Biochemist: The target is the CRISPR-associated endoribonuclease Cas2 from Spirochaetota, and the binder is an antibody Fv.

Target: MDFEENGKLISIDPFRNQDKISTKSEKWIVLYDIRDNKRLRKVAKIMENYGIRVQKSVFEIFASSDVIQRLRYRVQKVIMIDDYVLYINVCEEDWQKQIKYGVKACGYEQKDFQIL

Starting design: VH: EVKLHQSGAELVNPGASVKISCKAPGYDFTYSFIEWVKQRPGHGLEWIGEIYPYDGGTNYNEKFKDKATFTADTSSNTAYMQLSSLTSDDSAVYYCAKTPFGYWGQGTTVTVSS VL: DIELTQSPSSMYASLGERVTITCKASQDIEDVINWFQQKPGKSPKTLIYHADSLADGVPSRFSGSGSGQDYSLIISSLEFEDMGIYYCLQNYDSPSTFGGGTKLELK

Folding the sequences together gives this model.
């Protein structure tokens, strides 16, 4: 199963209209499957600058659309074609509907990154 | 070993335009940045800019924004750089590259005659 | 723009010698730096991706190290075929920038 057949396309627009950039923080879930251990560590390090790890390869990121586009650019410069990254924007209503279960689901929030 | 293939050398008059092609093997063209690089003798390597073929998004070095224009055709797995209003300063070898894999084209020599 | 200061600009070295070429960025570039070798009349060849990852087909005598702003390319035991010009490139932010190059010549 290759990256293209999974239907997840990465679109990066490093030129953004400054007047259209939202100042409102958005809620994102980012998950990835990186096929090389060195690249995996590099992607994780990038993600730690932007959000909170909630699983080995899953982050919650609260950031403006401008910041998310910068994150996507930096990740795209590291990943290879056999890697997979998914960025899910979740509206506030659906974010509030999350149901979290298990003690380990909160394992990083107390010690981990405190980026907003 | 996979390599990028560029169009051949160009000898052109001042003020003209040229369009350099860069063909990649198809399997990851759409989802990789195509980078464009200039090299003049004694000047090292200069980054001109890049294009992301999936959505056509571009970044240009400010120095080249009025000189170079990038396009990409995903159906032929070919990226293009057009250089306009050529002067003698534009005489150089131009490379395309695909990152992060670091595959480079063989280079295209552009010579702007007097 | 992120400047890369590459040192030295040129050097002579003997066969078997350990060679170190450095690249200092004007800001933290989070390991998003590549190293290239270029021989006369040829296109550049990628040696090292992402600070420390060896590209396919590159001899194991080449290695990369560093973090933050300070990065190095290391040739553990110089061979005759290693003569040429070496460049670093950051792909961390647009515009991407090259170091000024290091010409490596046989002593």
């Amino acid at each position: 199963m290759d990256f293209e057949e999974n239907g997840k396309l990465i679109s990066i627009d490093p030129f953004r209209n400054q007047d259209k950039i939202s100042t409102k923080s958005e809620k994102w879930i980012v998950l990835y499957d990186i096929r090389d251990n060195k690249r995996l560590r590099k992607v994780a390090k990038i993600m730690e600058n932007y959000g909170i790890r909630v699983q080995k390869s899953v982050f919650e990121i609260f950031a403006s659309s401008d910041v998310i586009q910068r994150l996507r650019y930096r990740v795209q410069k590291v990943i290879m074609i056999d890697d997979y990254v998914l960025y899910i924007n979740v509206c506030e209503e659906d974010w509030q509907k999350q149901i979290k279960y298990g003690v380990k689901a909160c394992g990083y929030e107390q010690k981990d990154f405190q980026i907003l | 070993e996979v390599k990028l293939h560029q169009s051949g050398a160009e000898l052109v008059n001042p003020g003209a335009s040229v369009k350099i092609s860069c063909k990649a093997p198809g399997y990851d063209f759409t989802y990789s940045f195509i980078e464009w690089v200039k090299q003049r003798p004694g000047h090292g390597l200069e980054w001109i800019g890049e294009i992301y073929p999936y959505d056509g998004g571009t970044n240009y070095n400010e120095k080249f924004k009025d000189k170079a224009t990038f396009t990409a055709d995903t159906s032929s797995n070919t990226a293009y750089m057009q250089l306009s209003s050529l002067t003698s300063d534009d005489s150089a070898v131009y490379y395309c590259a695909k990152t992060p894999f670091g595959y480079w084209g063989q280079g295209t020599t552009v010579t702007v005659s007097s | 723009d992120i400047e890369l200061t590459q040192s030295p600009s040129s050097m002579y070295a003997s066969l078997g010698e350990r060679v170190t070429i450095t690249c200092k960025a004007s800001q933290d570039i989070e390991d998003v730096i590549n190293w290239f070798q270029q021989k006369p009349g040829k296109s550049p060849k990628t040696l090292i991706y992402h600070a420390d990852s060896l590209a396919d087909g590159v001899p194991s005598r080449f290695s990369g190290s560093g973090s933050g702003q300070d990065y190095s390319l290391i040739i553990s035991s110089l061979e005759f075929e290693d003569m040429g010009i070496y460049y670093c490139l950051q792909n961390y932010d647009s515009p991407s920038t090259f170091g000024g190059g290091t010409k490596l010549e046989l002593k």

How does it sit?

Structural biologist: All structures and binding effects here come from computer prediction, not laboratory testing. Numbering is sequential along each chain; HC and LC mark the antibody's heavy and light chains, and unprefixed residues are the target's.

The Fv covers a basic, largely helical surface. HC E35 and HC E50 form salt bridges with K77, LC D93 with R74, and LC D52 with K42. HC F33 lies against I12, Y73, Q76 and K77, while HC P100 and HC F101 rest on M80.

Biochemist: The first candidate combines HC F33Y, HC Y52F and LC D31L. Is binding enhanced?

Structural biologist: No, predicted binding is greatly diminished, and no reliable pose emerges. The mutations add a hydroxyl to the buttressing ring of HC F33, remove one from HC Y52, which hydrogen-bonds to Q76, and delete an acid near K42 and K45. Any of these could be responsible.

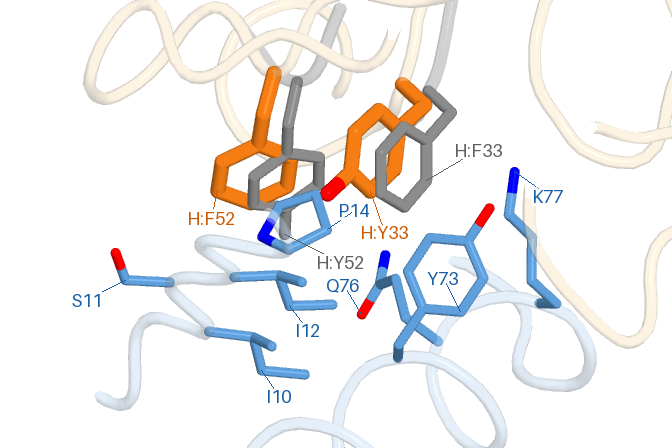
HC F33Y and HC Y52F near Y73, Q76 and K77, with old side chains gray, new ones orange and target residues blue. These views use one predicted model apiece and draw its polar contacts as dashes; the description keeps to bonds found in a majority of the models.

Biochemist: Do HC Y54E and HC T99V make the association less stable?

Structural biologist: Yes, far less stable in the prediction, with no dependable placement. HC Y54 has no lasting target contact and HC T99 only grazes K77, so the contacts don't explain this.

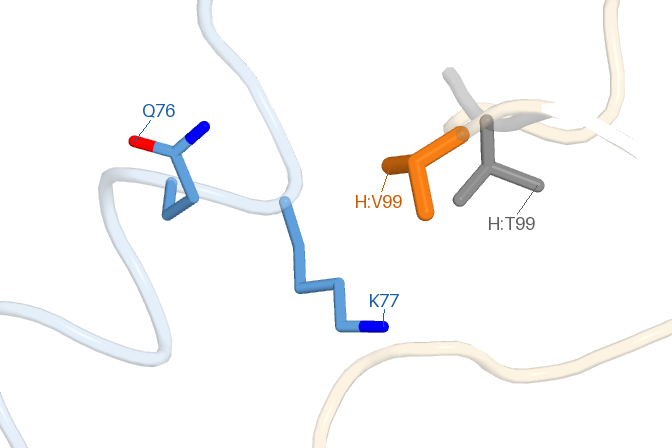
HC T99V beside Q76 and K77.

Biochemist: Are HC F33K, HC N59R and LC D93E likely to reinforce the interaction?

Structural biologist: No, they likely undermine it severely, leaving the pose uncertain. Lysine replaces a ring next to K77, and arginine replaces the asparagine against P14. Added positive charge plausibly suits this basic surface poorly, though the acid paired with R74 also lengthens.

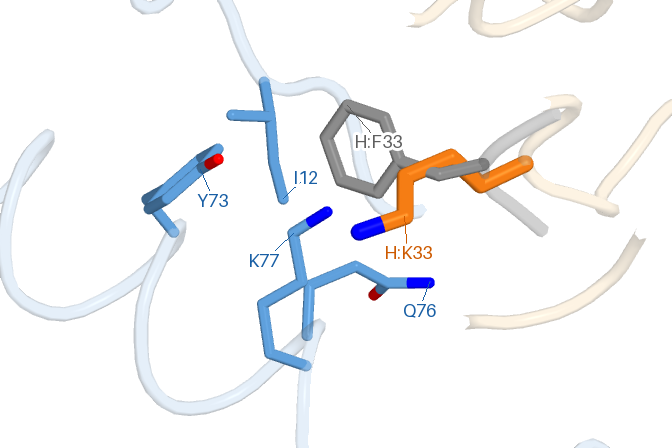
HC F33K with I12, Y73, Q76 and K77.

Biochemist: Is it a worse binder after HC F101I and LC S94P?

Structural biologist: No, it is predicted to bind better, and this becomes the working design. HC I101 keeps the contact with M80. LC P94 sits against Y73, which serine only brushed, and proline's nonpolar ring may suit that aromatic neighbour. As the pose shifts, HC D55 gains a salt bridge with R72 and HC Y52 loses its hydrogen bond to Q76. Neither mutation can be credited separately.

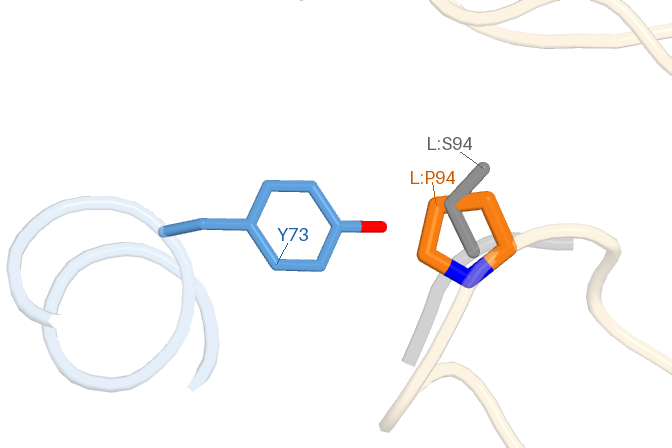
LC S94P beside Y73.

Biochemist: Would HC F33L, HC E35D and LC D31Y leave binding unaffected?

Structural biologist: No, predicted binding drops steeply, without a trustworthy pose. Leucine offers Y73, Q76 and K77 no flat ring, and the shorter aspartate may struggle to reach K77. An acid near K42 disappears too.

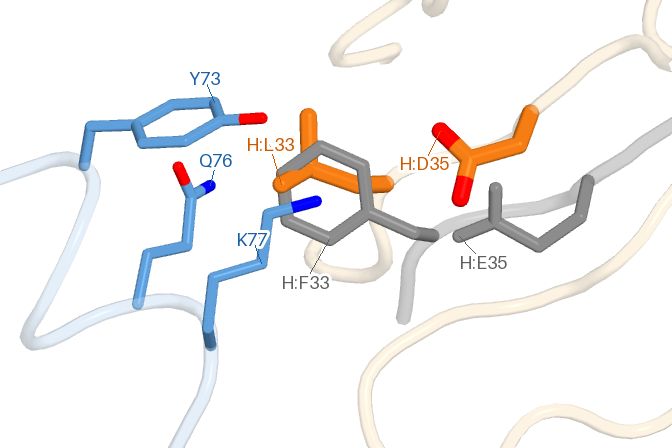
HC F33L and HC E35D with Y73, Q76 and K77.

Biochemist: Do HC D55T, HC P100G and LC D52Y render the binder less effective?

Structural biologist: Yes, less effective in the model, and it docks differently. HC T55 trades the R72 salt bridge for contacts with N49, Y50 and G51. HC G100 leaves M80, and LC Y52 loses the pairing with K42. Removing two acids and a nonpolar ring may leave too little to hold the earlier arrangement.

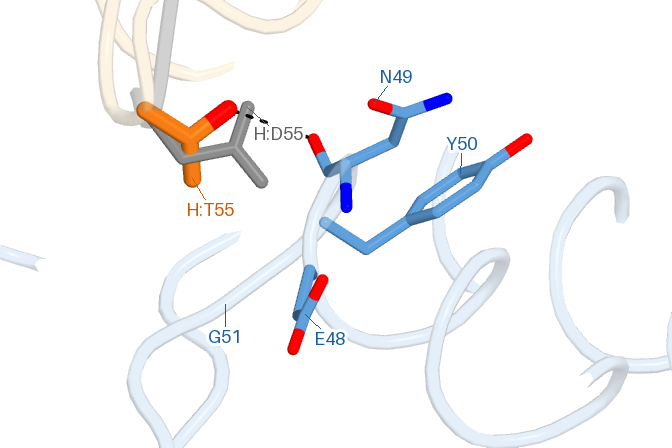
HC D55T near N49, Y50 and G51.

Biochemist: Is binding enhanced by HC I34M, HC G56D and LC V32F?

Structural biologist: Yes, predicted binding is greatly enhanced, making this the working design. LC V32 only skimmed K77 and V78, whereas phenylalanine nestles against both, plus I46 and R74. A broad ring can cover hydrophobic residues and the long carbon stems of basic ones. The pose adjusts, adding hydrogen bonds from HC Y31 to Q76 and LC H50 to K42, although LC H50 loses one to K77. Neither HC mutation makes steady target contact, so the ring is the likeliest contributor, but it isn't tested alone.

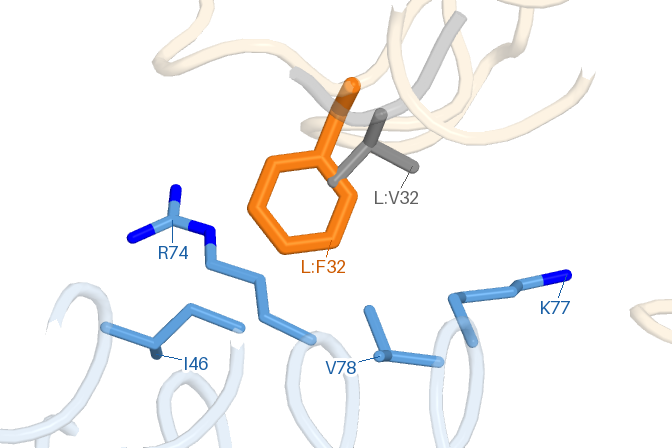
LC V32F among I46, R74, K77 and V78.

Biochemist: Do HC D28N and LC F32D destabilize the association?

Structural biologist: Yes, the modelled association is less stable. LC D32 makes salt bridges with K42 and R74 but gives up the ring's packing. HC N28 touches M80 and hydrogen-bonds to the I81 backbone, while the shifted pose loses the bond between HC Y31 and Q76. Even on a basic surface, new ion pairs may not repay lost nonpolar contact.

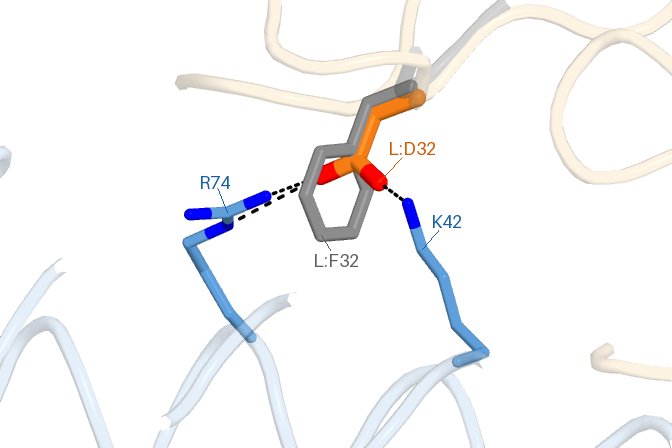
LC F32D with K42 and R74.

Biochemist: Are HC F33Y, LC D52A and LC Y92N likely to strengthen the interaction?

Structural biologist: No, they likely weaken it drastically, and no clear pose remains. Alanine cannot keep the salt bridges LC D52 now makes with K38 and K42. Asparagine replaces a ring lying on R74, and HC F33 gains a hydroxyl, so the blame can't be apportioned.

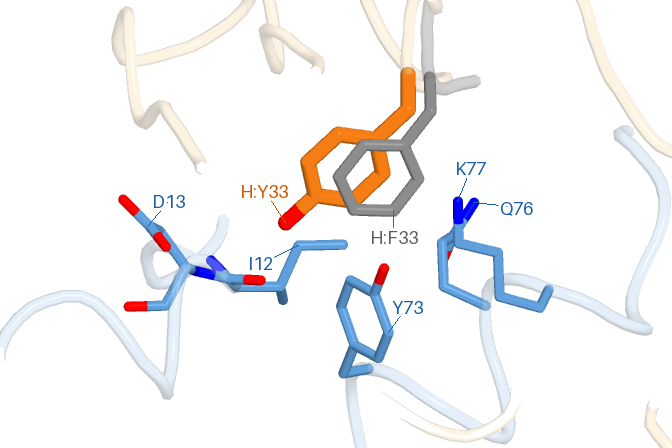
HC F33Y near I12, Y73, Q76 and K77.

Biochemist: With HC Y54D, LC F32S and LC N91H, is it a worse binder than the working design?

Structural biologist: Yes, it is expected to bind worse. LC S32 keeps none of the ring's contacts, probably the main cost. LC H91 still leans on K77, and HC D54 loses only a glancing touch on L9. Hydrogen bonds to Q76 and K42 also go as the pose moves.

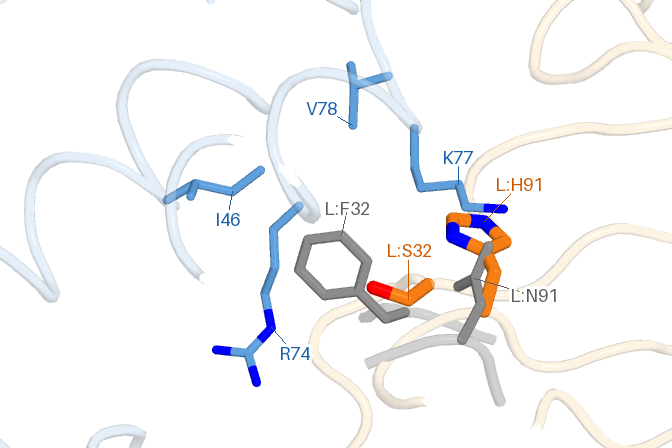
LC F32S and LC N91H with I46, R74, K77 and V78.

Biochemist: Would binding be unaffected by HC F33Y, HC D55Q and HC P100Y?

Structural biologist: No, computed binding drops. HC Y33 still meets Y73, Q76 and K77, so tyrosine can be accommodated, but it leaves I12. HC Q55 loses the hydrogen bond to the I12 backbone, and HC Y100 keeps K77 while surrendering V78 and M80. HC E35 also loses its K77 salt bridge, perhaps because larger rings crowd that lysine.

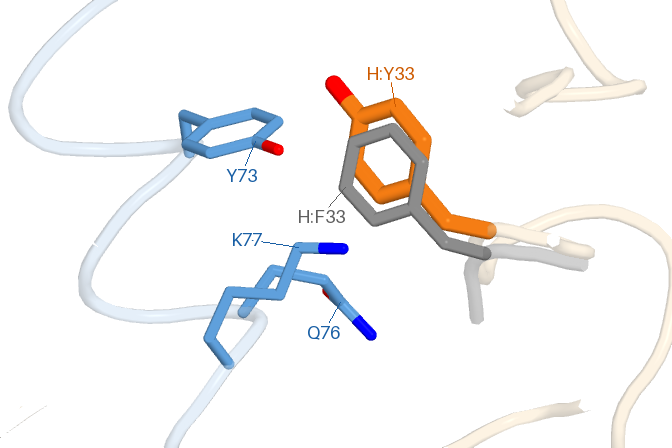
HC F33Y against Y73, Q76 and K77.

Biochemist: Do HC G57P, LC F32Y and LC S53R make the binder less effective?

Structural biologist: Yes, far less effective by prediction. LC Y32 hydrogen-bonds to the R74 backbone and reaches K42, but leaves I46. LC R53 pairs with D36 yet lies against K38 and close to R39, where repulsion is plausible. HC P57 loses a faint contact with S11 and restricts the loop backbone. Hydrogen bonds to Q76, N49 and K42 disappear elsewhere.

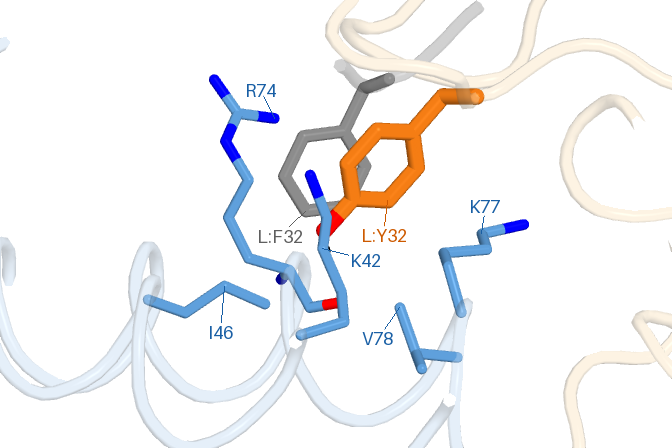
LC F32Y with K42, I46, R74, K77 and V78.

Biochemist: Do LC D93E and LC P94D enhance binding?

Structural biologist: No, modelled binding is sharply diminished, with no well-defined pose. Aspartate puts a charge where proline lay against F15 and Y73, and the longer glutamate may disturb the R74 salt bridge. Basic neighbours evidently don't guarantee that another acid helps.

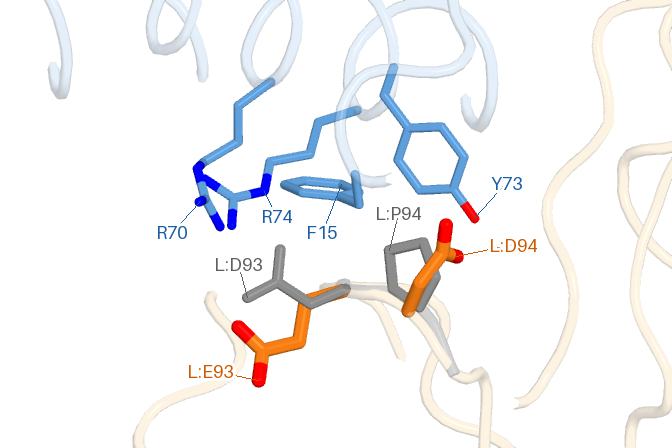
LC D93E and LC P94D near F15, Y73 and R74.

Biochemist: Is the association less stable with HC Y27V, HC D28Q and LC Y92Q?

Structural biologist: No, it is predicted to be more stable, and this is now the working design. HC V27 reaches I81, which the tyrosine did not, and HC Q28 retains that contact, presumably giving the isoleucine better nonpolar cover. LC Q92 stays against R74 but loses a backbone hydrogen bond. In the shifted pose, LC E30 gains a salt bridge with R74, while LC F32 slips off V78. The individual contributions are unresolved.

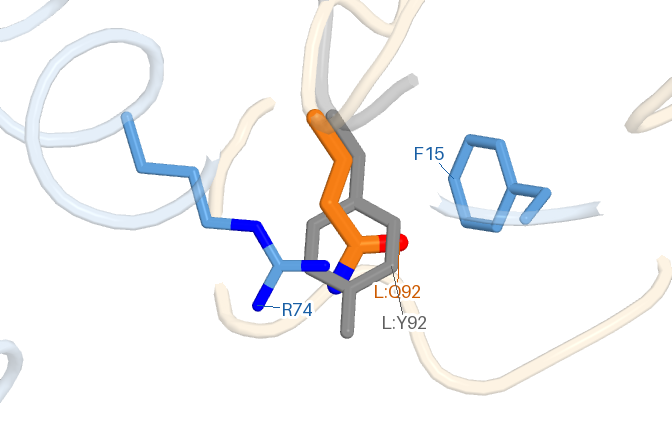
LC Y92Q with F15 and R74.

Biochemist: Are HC S32N, HC I101T and LC S53T likely to reinforce the interaction?

Structural biologist: No, they likely undermine it. HC T101 scarcely reaches M80, suggesting that a smaller, polar side chain serves methionine less well than isoleucine. HC N32 grazes I79 instead of Q76, LC T53 stays marginal beside K38 and K42, and HC Y31 loses its bond to Q76.

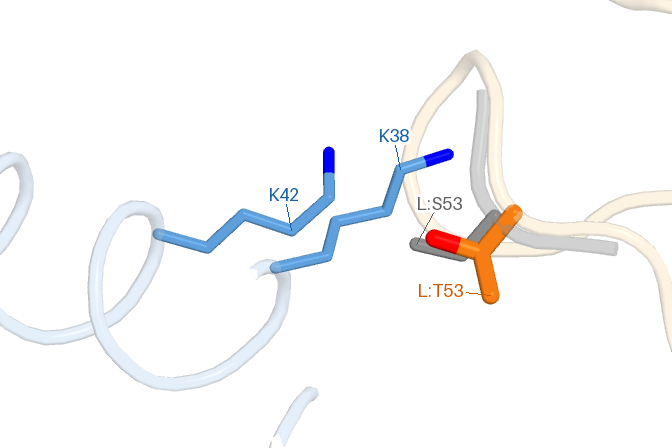
LC S53T near K38 and K42.

Biochemist: Does it bind worse after HC G57E and LC Y49W?

Structural biologist: Yes, predicted binding is worse. HC E57 gains a salt bridge with R72, and tryptophan at framework position LC 49 extends from M80 to R39 and V78. But the pose shifts, separating LC D52 from K38 and breaking the bond between HC Y31 and Q76. Those losses may outweigh the gains.

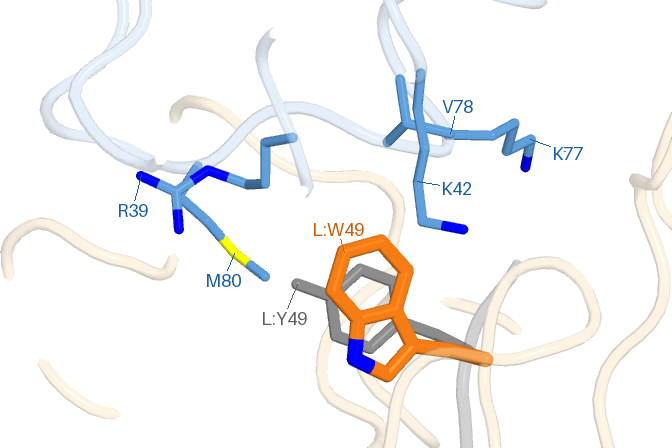
LC Y49W near R39, V78 and M80.

Biochemist: Which design is best overall?

Structural biologist: The one carrying HC Y27V, HC D28Q, HC I34M, HC G56D, HC F101I, LC V32F, LC Y92Q and LC S94P. It is predicted to bind far better than the start, with a confidently modelled interface.

Final design: VH: EVKLHQSGAELVNPGASVKISCKAPGVQFTYSFMEWVKQRPGHGLEWIGEIYPYDDGTNYNEKFKDKATFTADTSSNTAYMQLSSLTSDDSAVYYCAKTPIGYWGQGTTVTVSS VL: DIELTQSPSSMYASLGERVTITCKASQDIEDFINWFQQKPGKSPKTLIYHADSLADGVPSRFSGSGSGQDYSLIISSLEFEDMGIYYCLQNQDPPSTFGGGTKLELK

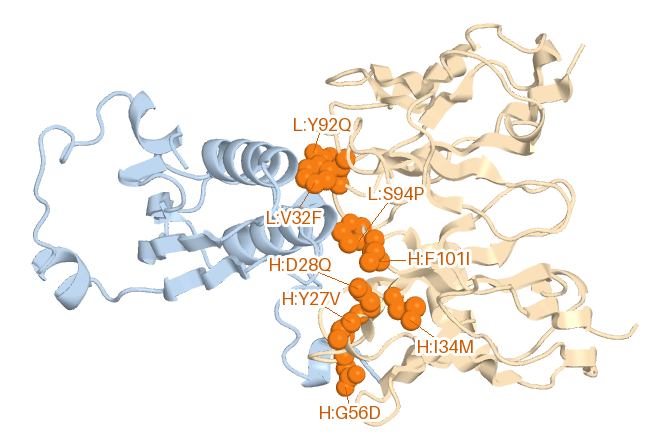
The final complex, with the target pale blue, the binder pale orange and mutated side chains as orange spheres.

Biochemist: What does this target want from a binder?

Structural biologist: The predictions favor well-placed acids around nonpolar packing. HC E35 and HC E50 hold K77, LC E30 and LC D93 hold R74, LC D52 pairs with K38 and K42, and LC D31 with K45.

Between these, they favor phenylalanine at LC 32 against I46, R74 and K77, and at HC 33 against Y73, Q76 and K77. Proline at LC 94 meets Y73, HC P100 and HC I101 cover M80, and HC V27 and HC Q28 meet I81.

They disfavor replacing either phenylalanine, shortening or removing the anchoring acids, adding positive charge near K77 or R39, and trading packing for extra salt bridges. Because every candidate changes several residues, these preferences remain inferences from combinations.